# Editing a nanobody against a DUF7793 protein from Imperialibacter

Target, a DUF7793 domain-containing protein from Imperialibacter: MIENQYIKIWVEDNIMFGYYKVDEVSLEVANHMITTRVEACGEKTYPFLGDVSSVKTITKDARSAFAEGEGIKNMNACALVVGSPVNRLLGNFFLSVSKPTIPTRLFTSQEDALSWLSTFKKEKVD

Starting nanobody, numbered sequentially: QVQLQESGGGLVQPGGSLRLSCAASGRLARERLTSWFRQAPGKEREFVATAYSASGLTFYADSVQGRFTVSRDNAKNTVYLQMNSLKPEDTAVYYCAILQDDDSGIPKLYWGQGTQVTVSS

Folding the sequences together gives this model.
């Protein structure tokens, strides 16, 4: 588990979880969050569950940073858990305009998010 | 400046239908998201449905799925909410809202004034 002022990251059952702690996400904040997540992954790729229920706003350049490059590095699927109606609108807006290049979906329940992410786990053979 | 005006509210019997309109004016970004919310007396404003003008993306709250339909007329810059099979629980002030980035890249949510829908015998 890694935690700083921006994000809390942990792994459970081969899924990486992120709780986003900052309500106003600028590009600078986004870069800190992304750097922390990528460092936590090391060389491994995880399905990712991001709890963004505390996020109230996110700038256009921050949305771009999350949607490509380092923002999706070592991530093969992303489930975003939203809370409030405005938070859900912001998530839908992100998906509609930034269009991440990996499978990405919004959920209002962590249980549903985990169920969807389970289809992206890497199974070990041999 | 974006201005929003809802219309089409009124009094209707259970099982009836209403069609709400949300007209937007002023300068608009090419990408925006138009949503319907409602607020019943003593309750928080709750999400009803959303329509995104560029992609055709739509979503509905579980409580209205299958009964309400959102549509758009881009030539008139108007979004509609068709409400069928209305129930007393649908009684609320209905608001439209538009989410779009301002000139600084900060998303802003713009609200209309609301239109009253009352479902009662």
């Amino acid at each position: 588990m890694i935690e700083n002022q921006y994000i809390k990251i942990w792994v459970e059952d081969n899924i990486m979880f992120g709780y986003y702690k900052v309500d106003e996400v600028s590009l600078e904040v986004a870069n800190h969050m992304i750097t922390t997540r990528v460092e936590a992954c090391g060389e491994k790729t995880y399905p990712f569950l991001g709890d963004v229920s505390s996020v109230k706003t996110i700038t256009k350049d921050a949305r771009s940073a999350f949607a490509e490059g380092e923002g999706i590095k070592n991530m093969n699927a992303c489930a975003l858990v939203v809370g409030s109606p405005v938070n859900r609108l912001l998530g839908n807006f992100f998906l509609s305009v930034s269009k991440p290049t990996i499978p990405t979906r919004l959920f209002t329940s962590q249980e549903d998010a985990l169920s969807w992410l389970s289809t992206f786990k890497k199974e070990k053979v041999d | 400046q974006v201005q929003l005006q809802e219309s089409g509210g009124g009094l209707v019997q259970p099982g009836g239908s209403l069609r709400l309109s949300c007209a937007a004016s002023g300068r608009l970004a090419r990408e925006r998201l138009t949503s319907w919310f409602r607020q019943a007396p003593g309750k928080e404003r709750e999400f009803v449905a959303t329509a995104y003008s560029a992609s055709g993306l739509t979503f509905y709250a579980d409580s209205v799925q299958g009964r309400f339909t959102v549509s758009r007329d881009n030539a008139k810059n108007t979004v509609y909410l068709q409400m069928n099979s209305l129930k007393p629980e649908d009684t609320a002030v209905y608001y439209c809202a538009i989410l779009q980035d301002d000139d600084s890249g900060i998303p802003k949510l713009y609200w209309g004034q609301g239109t009253q829908v009352t479902v009662s015998s």

All structures and binding effects here were predicted rather than measured, and could be mistaken.

## 1. Positions 33, 59 and 101

The variant with L to F at position 33, F to Y at 59 and D to E at 101 was predicted to bind far less avidly than the starting design. Originally, binder L33 in CDR1 lay against target L89, N92 and F93, binder F59 in CDR2 met target N92, and binder D101 in CDR3 formed a salt bridge with target R63. Each replacement was larger, so crowding was possible, but no reliable pose emerged to show it.

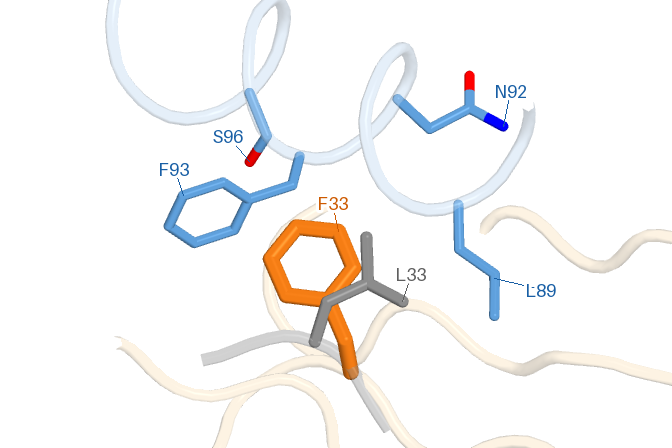
L to F at binder position 33 near target L89, N92 and F93, with the old side chain gray, the new one orange and target residues blue. Throughout, dashed lines are the polar contacts of just the one model drawn; the description keeps to bonds found in a majority of the models.

## 2. Positions 29, 50 and 106

Changing A to P at position 29, T to N at 50 and I to V at 106 was annotated as enhancing predicted affinity, and this became the working design. Binder position 29 had no steady contact either way. Position 50 still grazed target N92 but left L89, while 106 stayed lightly against target T57 and T59. Elsewhere, binder E31 gained a salt bridge with target K60. Proline may have stiffened CDR1, but no edit could be credited alone.

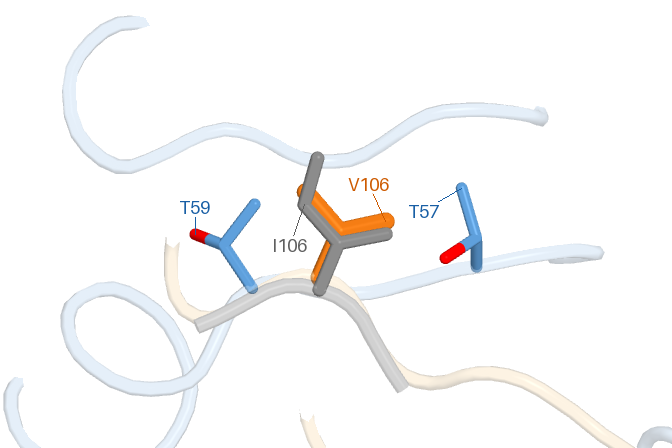
I to V at binder position 106, with target T57 and T59.

## 3. Positions 31, 52 and 100

For E to V at position 31, Y to R at 52 and Q to T at 100, the computed annotation was strongly affinity-reducing. No trustworthy complex was obtained. Valine could not keep binder E31's salt bridge to target K60, and arginine put a charge where binder Y52's ring had covered target S96 and V97. Either might have hurt; binder Q100 had only brushed target F93.

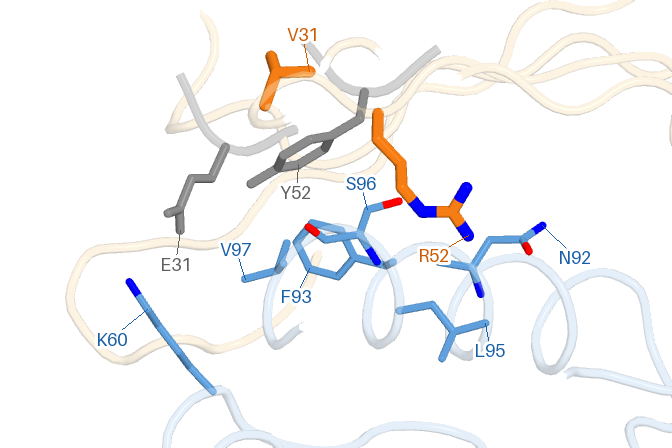
Y to R at binder position 52 and E to V at 31, overlaid on the earlier pose near target K60, S96 and V97.

## 4. Positions 57 and 107

With L to Y at position 57 and P to K at 107, the nanobody was expected to bind much less avidly than the working design. Its placement was uncertain. Binder L57 had only skimmed target S96, whereas P107 had nestled against target I58 and L90. A flexible, charged lysine plausibly suited that greasy patch poorly, particularly with target R63 nearby.

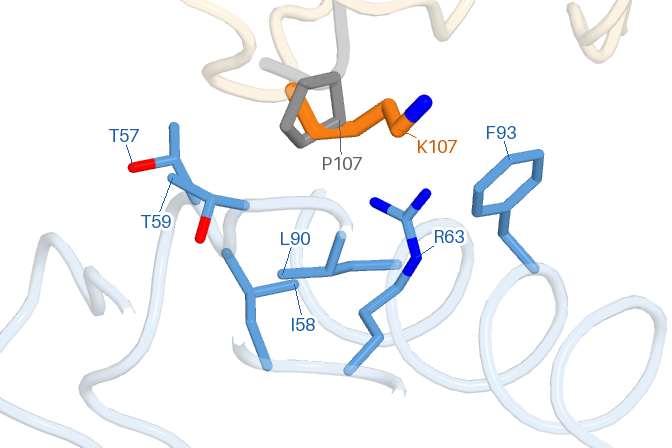
P to K at binder position 107, with target I58, R63 and L90.

## 5. Position 52

Y to F at position 52 was annotated as roughly preserving predicted affinity, and was not carried forward. The ring kept target S96 but lost V97. Binder E31's salt bridge also disappeared, as did contacts from binder L33 to target N92 and binder F47 to target R88. Apparently neither the hydroxyl nor that bridge was essential.

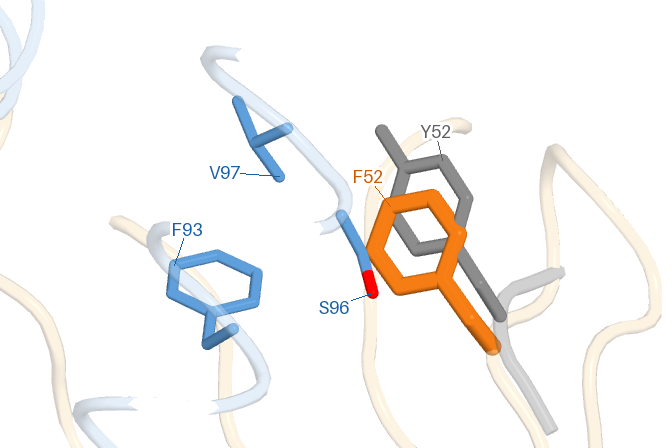
Y to F at binder position 52, with target F93, S96 and V97.

## 6. Position 109

For L to I at position 109, the prediction was affinity-enhancing, and the edit joined the working design. In CDR3, leucine had contacted target L89; isoleucine reached V86 as well. Binder A97 picked up target L89 and framework W111 picked up target P85, although binder D101 lost contact with target K60. Branching closer to the backbone probably fitted this hydrophobic stretch of helix more snugly.

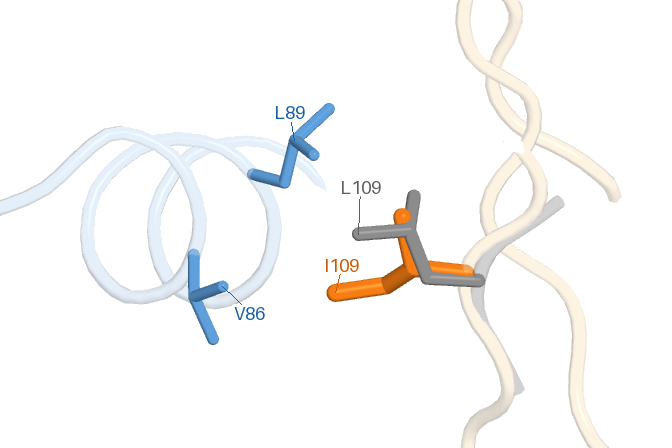
L to I at binder position 109, with target V86 and L89.

## 7. Positions 32, 50 and 107

The variant carrying R to E at position 32, N to L at 50 and P to H at 107 was modelled as binding far less avidly than the working design. It yielded no dependable pose. Binder R32 and N50 had made only glancing contacts, with target F93 and N92 respectively. That made the loss of binder P107, seated against target T57, I58 and L90, a reasonable but unproven suspect.

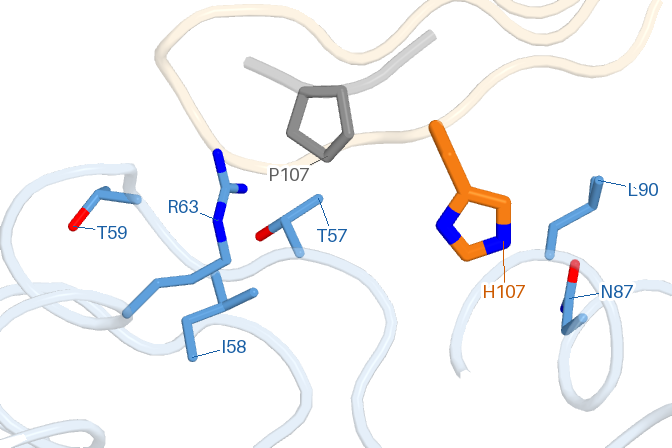
P to H at binder position 107, with target T57, I58 and L90.

## 8. Positions 31 and 50

E to D at position 31 with N to R at 50 was annotated as lowering predicted affinity. The shorter binder D31 touched target V97 instead of bridging to K60, while binder R50 gained a hydrogen bond to target N92. Around them, binder Y52 traded target F93 and V97 for N92, and target L89 exchanged binder A97 for L33 and S35. The new bond seemingly did not compensate for this rearrangement.

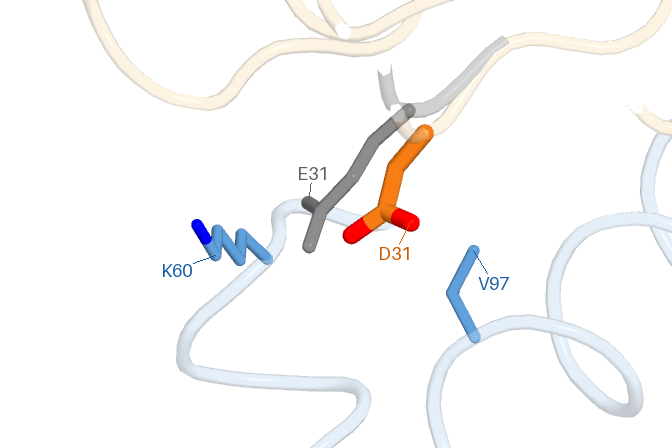
E to D at binder position 31, with target K60 and V97.

## 9. Positions 33, 97 and 101

For L to D at position 33, A to I at 97 and D to N at 101, the computed verdict was sharply affinity-reducing. The complex could not be modelled with confidence. Each edit offered a possible cause: a charge replaced binder L33 beside target F93, extra bulk replaced binder A97 against target L89, and neutral N101 could not form a salt bridge with target R63.

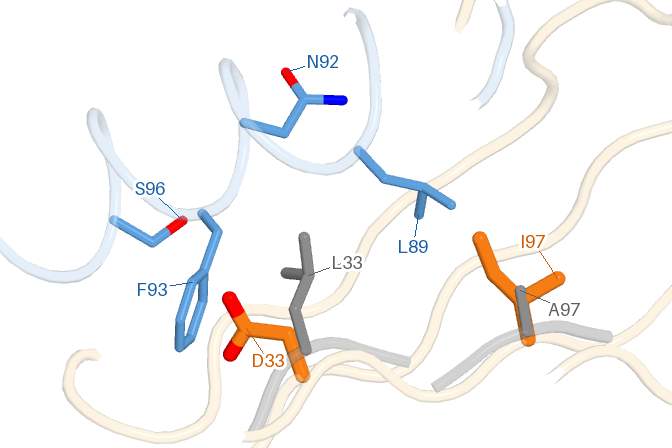
L to D at binder position 33 and A to I at 97, overlaid on the earlier pose near target L89, N92 and F93.

## 10. Position 101

The variant with D to K at position 101 was predicted to bind far less avidly than the working design. This edit alone left no credible pose. Binder D101 had paired with target R63 and rested against F93. Lysine presumably turned attraction into repulsion beside the positive target residues R63 and K60.

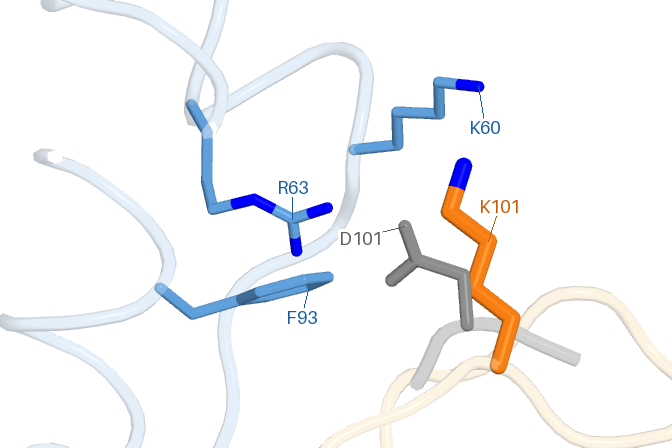
D to K at binder position 101, overlaid on the earlier pose with target K60, R63 and F93.

## 11. Positions 31, 101 and 109

Combining E to D at position 31, D to F at 101 and I to L at 109 was annotated as greatly lowering predicted affinity. No convincing arrangement was found. Binder F101 offered target R63 no negative charge, L109 undid the edit that had reached target V86, and D31 shortened the side chain that had bridged to target K60. Their effects could not be separated.

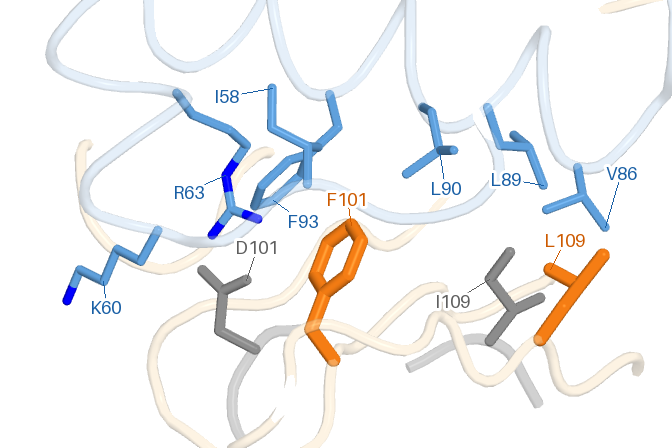
D to F at binder position 101 and I to L at 109, with target R63, V86, L89 and F93.

## 12. Positions 57 and 107

For L to Q at position 57 and P to I at 107, the prediction was affinity-reducing. Binder Q57 only grazed target L95 and S96. Binder I107 kept target I58 and L90 and exchanged T57 for R63 and F93, but binder A97 and W111 lost their contacts with target L89 and P85. Staying hydrophobic may have preserved a pose, while proline's rigidity perhaps positioned CDR3 better.

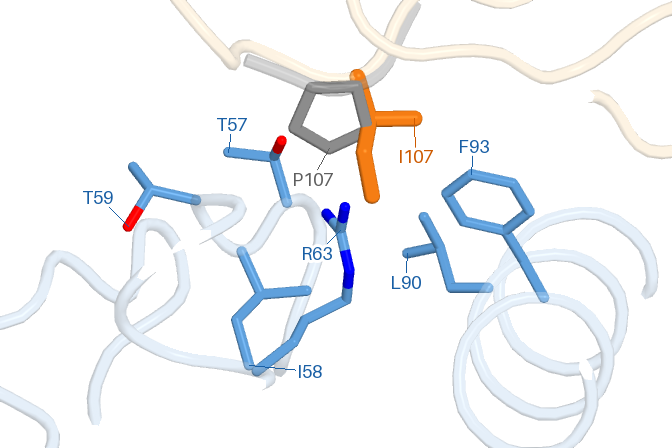
P to I at binder position 107, with target I58, R63, L90 and F93.

## 13. Positions 97 and 106

With A to L at position 97 and V to S at 106, the nanobody was expected to bind less avidly than the working design. Binder L97 reached only target L89, as alanine had, and binder S106 brushed target T59 but no longer T57. Binder L33 and Y52 shifted contacts, and E31 lost its salt bridge. Leucine may have nudged the helix away, though the contacts did not settle the cause.

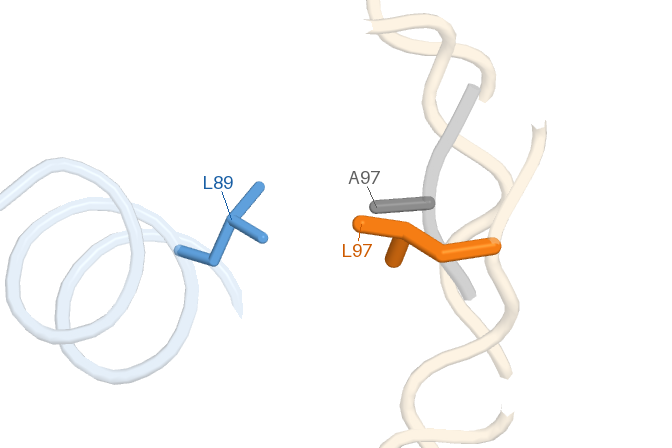
A to L at binder position 97, with target L89.

## 14. Positions 32 and 52

R to Y at position 32 with Y to F at 52 was annotated as enhancing predicted affinity, and both entered the working design. Binder Y32 skimmed target F93 as arginine had, and F52 retained target F93, S96 and V97. Binder E31 swapped its salt bridge for contact with target V97, while binder F59 met target N92 and binder D101 regained target K60. Removing a positive charge near target K60 may have helped. However, the edit at 52 had been tested alone only in an earlier background, so credit remained uncertain.

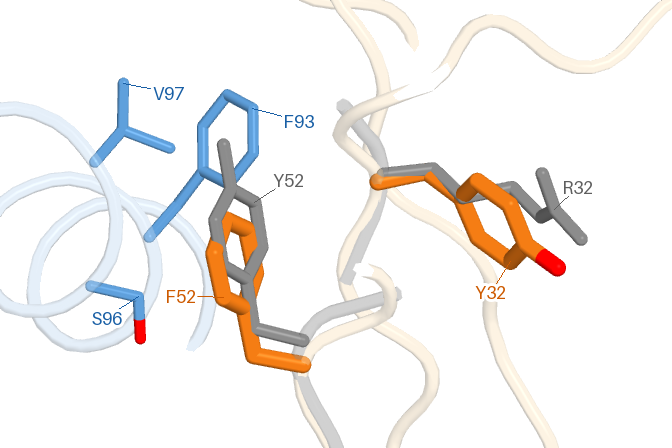
Y to F at binder position 52 and R to Y at 32, with target F93, S96 and V97.

## 15. Positions 32, 99 and 101

For Y to F at position 32, L to A at 99 and D to R at 101, the computed annotation was severely affinity-reducing. No reliable pose remained. Binder Y32 had been peripheral, but L99 had contacted target L89, L90 and F93, a patch alanine would likely leave underfilled. Binder R101 probably also repelled target R63.

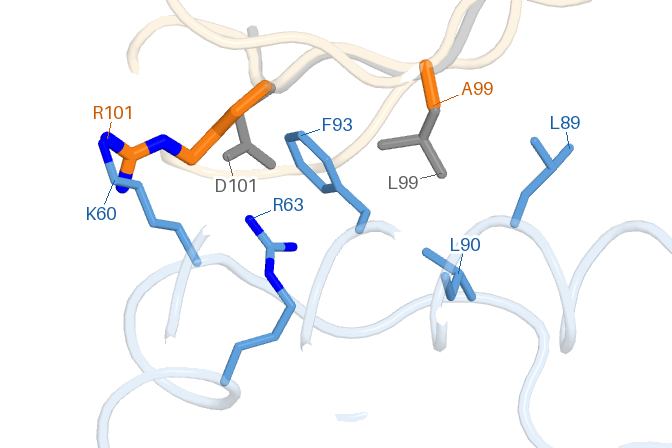
D to R at binder position 101 and L to A at 99, overlaid on the earlier pose with target R63, L89, L90 and F93.

## The resulting design and the target's preferences

The best design was variant 14, which included the edits from variants 2 and 6. It was predicted to bind far better than the start, with moderate confidence in its interface.

Final sequence: QVQLQESGGGLVQPGGSLRLSCAASGRLPREYLTSWFRQAPGKEREFVANAFSASGLTFYADSVQGRFTVSRDNAKNTVYLQMNSLKPEDTAVYYCAILQDDDSGVPKIYWGQGTQVTVSS

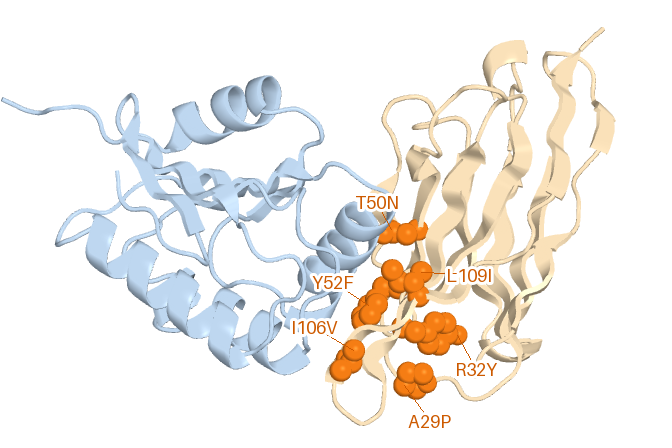
The final complex, with the target pale blue, the binder pale orange and side chains differing from the start as orange spheres.

The predictions favored hydrophobic coverage of the target's helical surface from P85 to V97. Binder L33 and L99 covered target F93, with L99 also reaching L89 and L90. Isoleucine outperformed leucine at binder 109, beside target V86 and L89, and framework F37 and W111 met target P85 and L89. An aromatic ring suited binder 52, over target S96 and V97.

Alongside that surface, the predictions favored aspartate at binder 101 facing target R63, and proline at binder 107 against target I58 and L90. Binder G105 added a backbone hydrogen bond to target K60, whereas binder E31's salt bridge appeared dispensable.

The clearest thing to avoid was a positive charge at binder 101. Variants that replaced binder L33, L99 or P107, or enlarged A97, also fared worse in the predictions, though always with other edits present.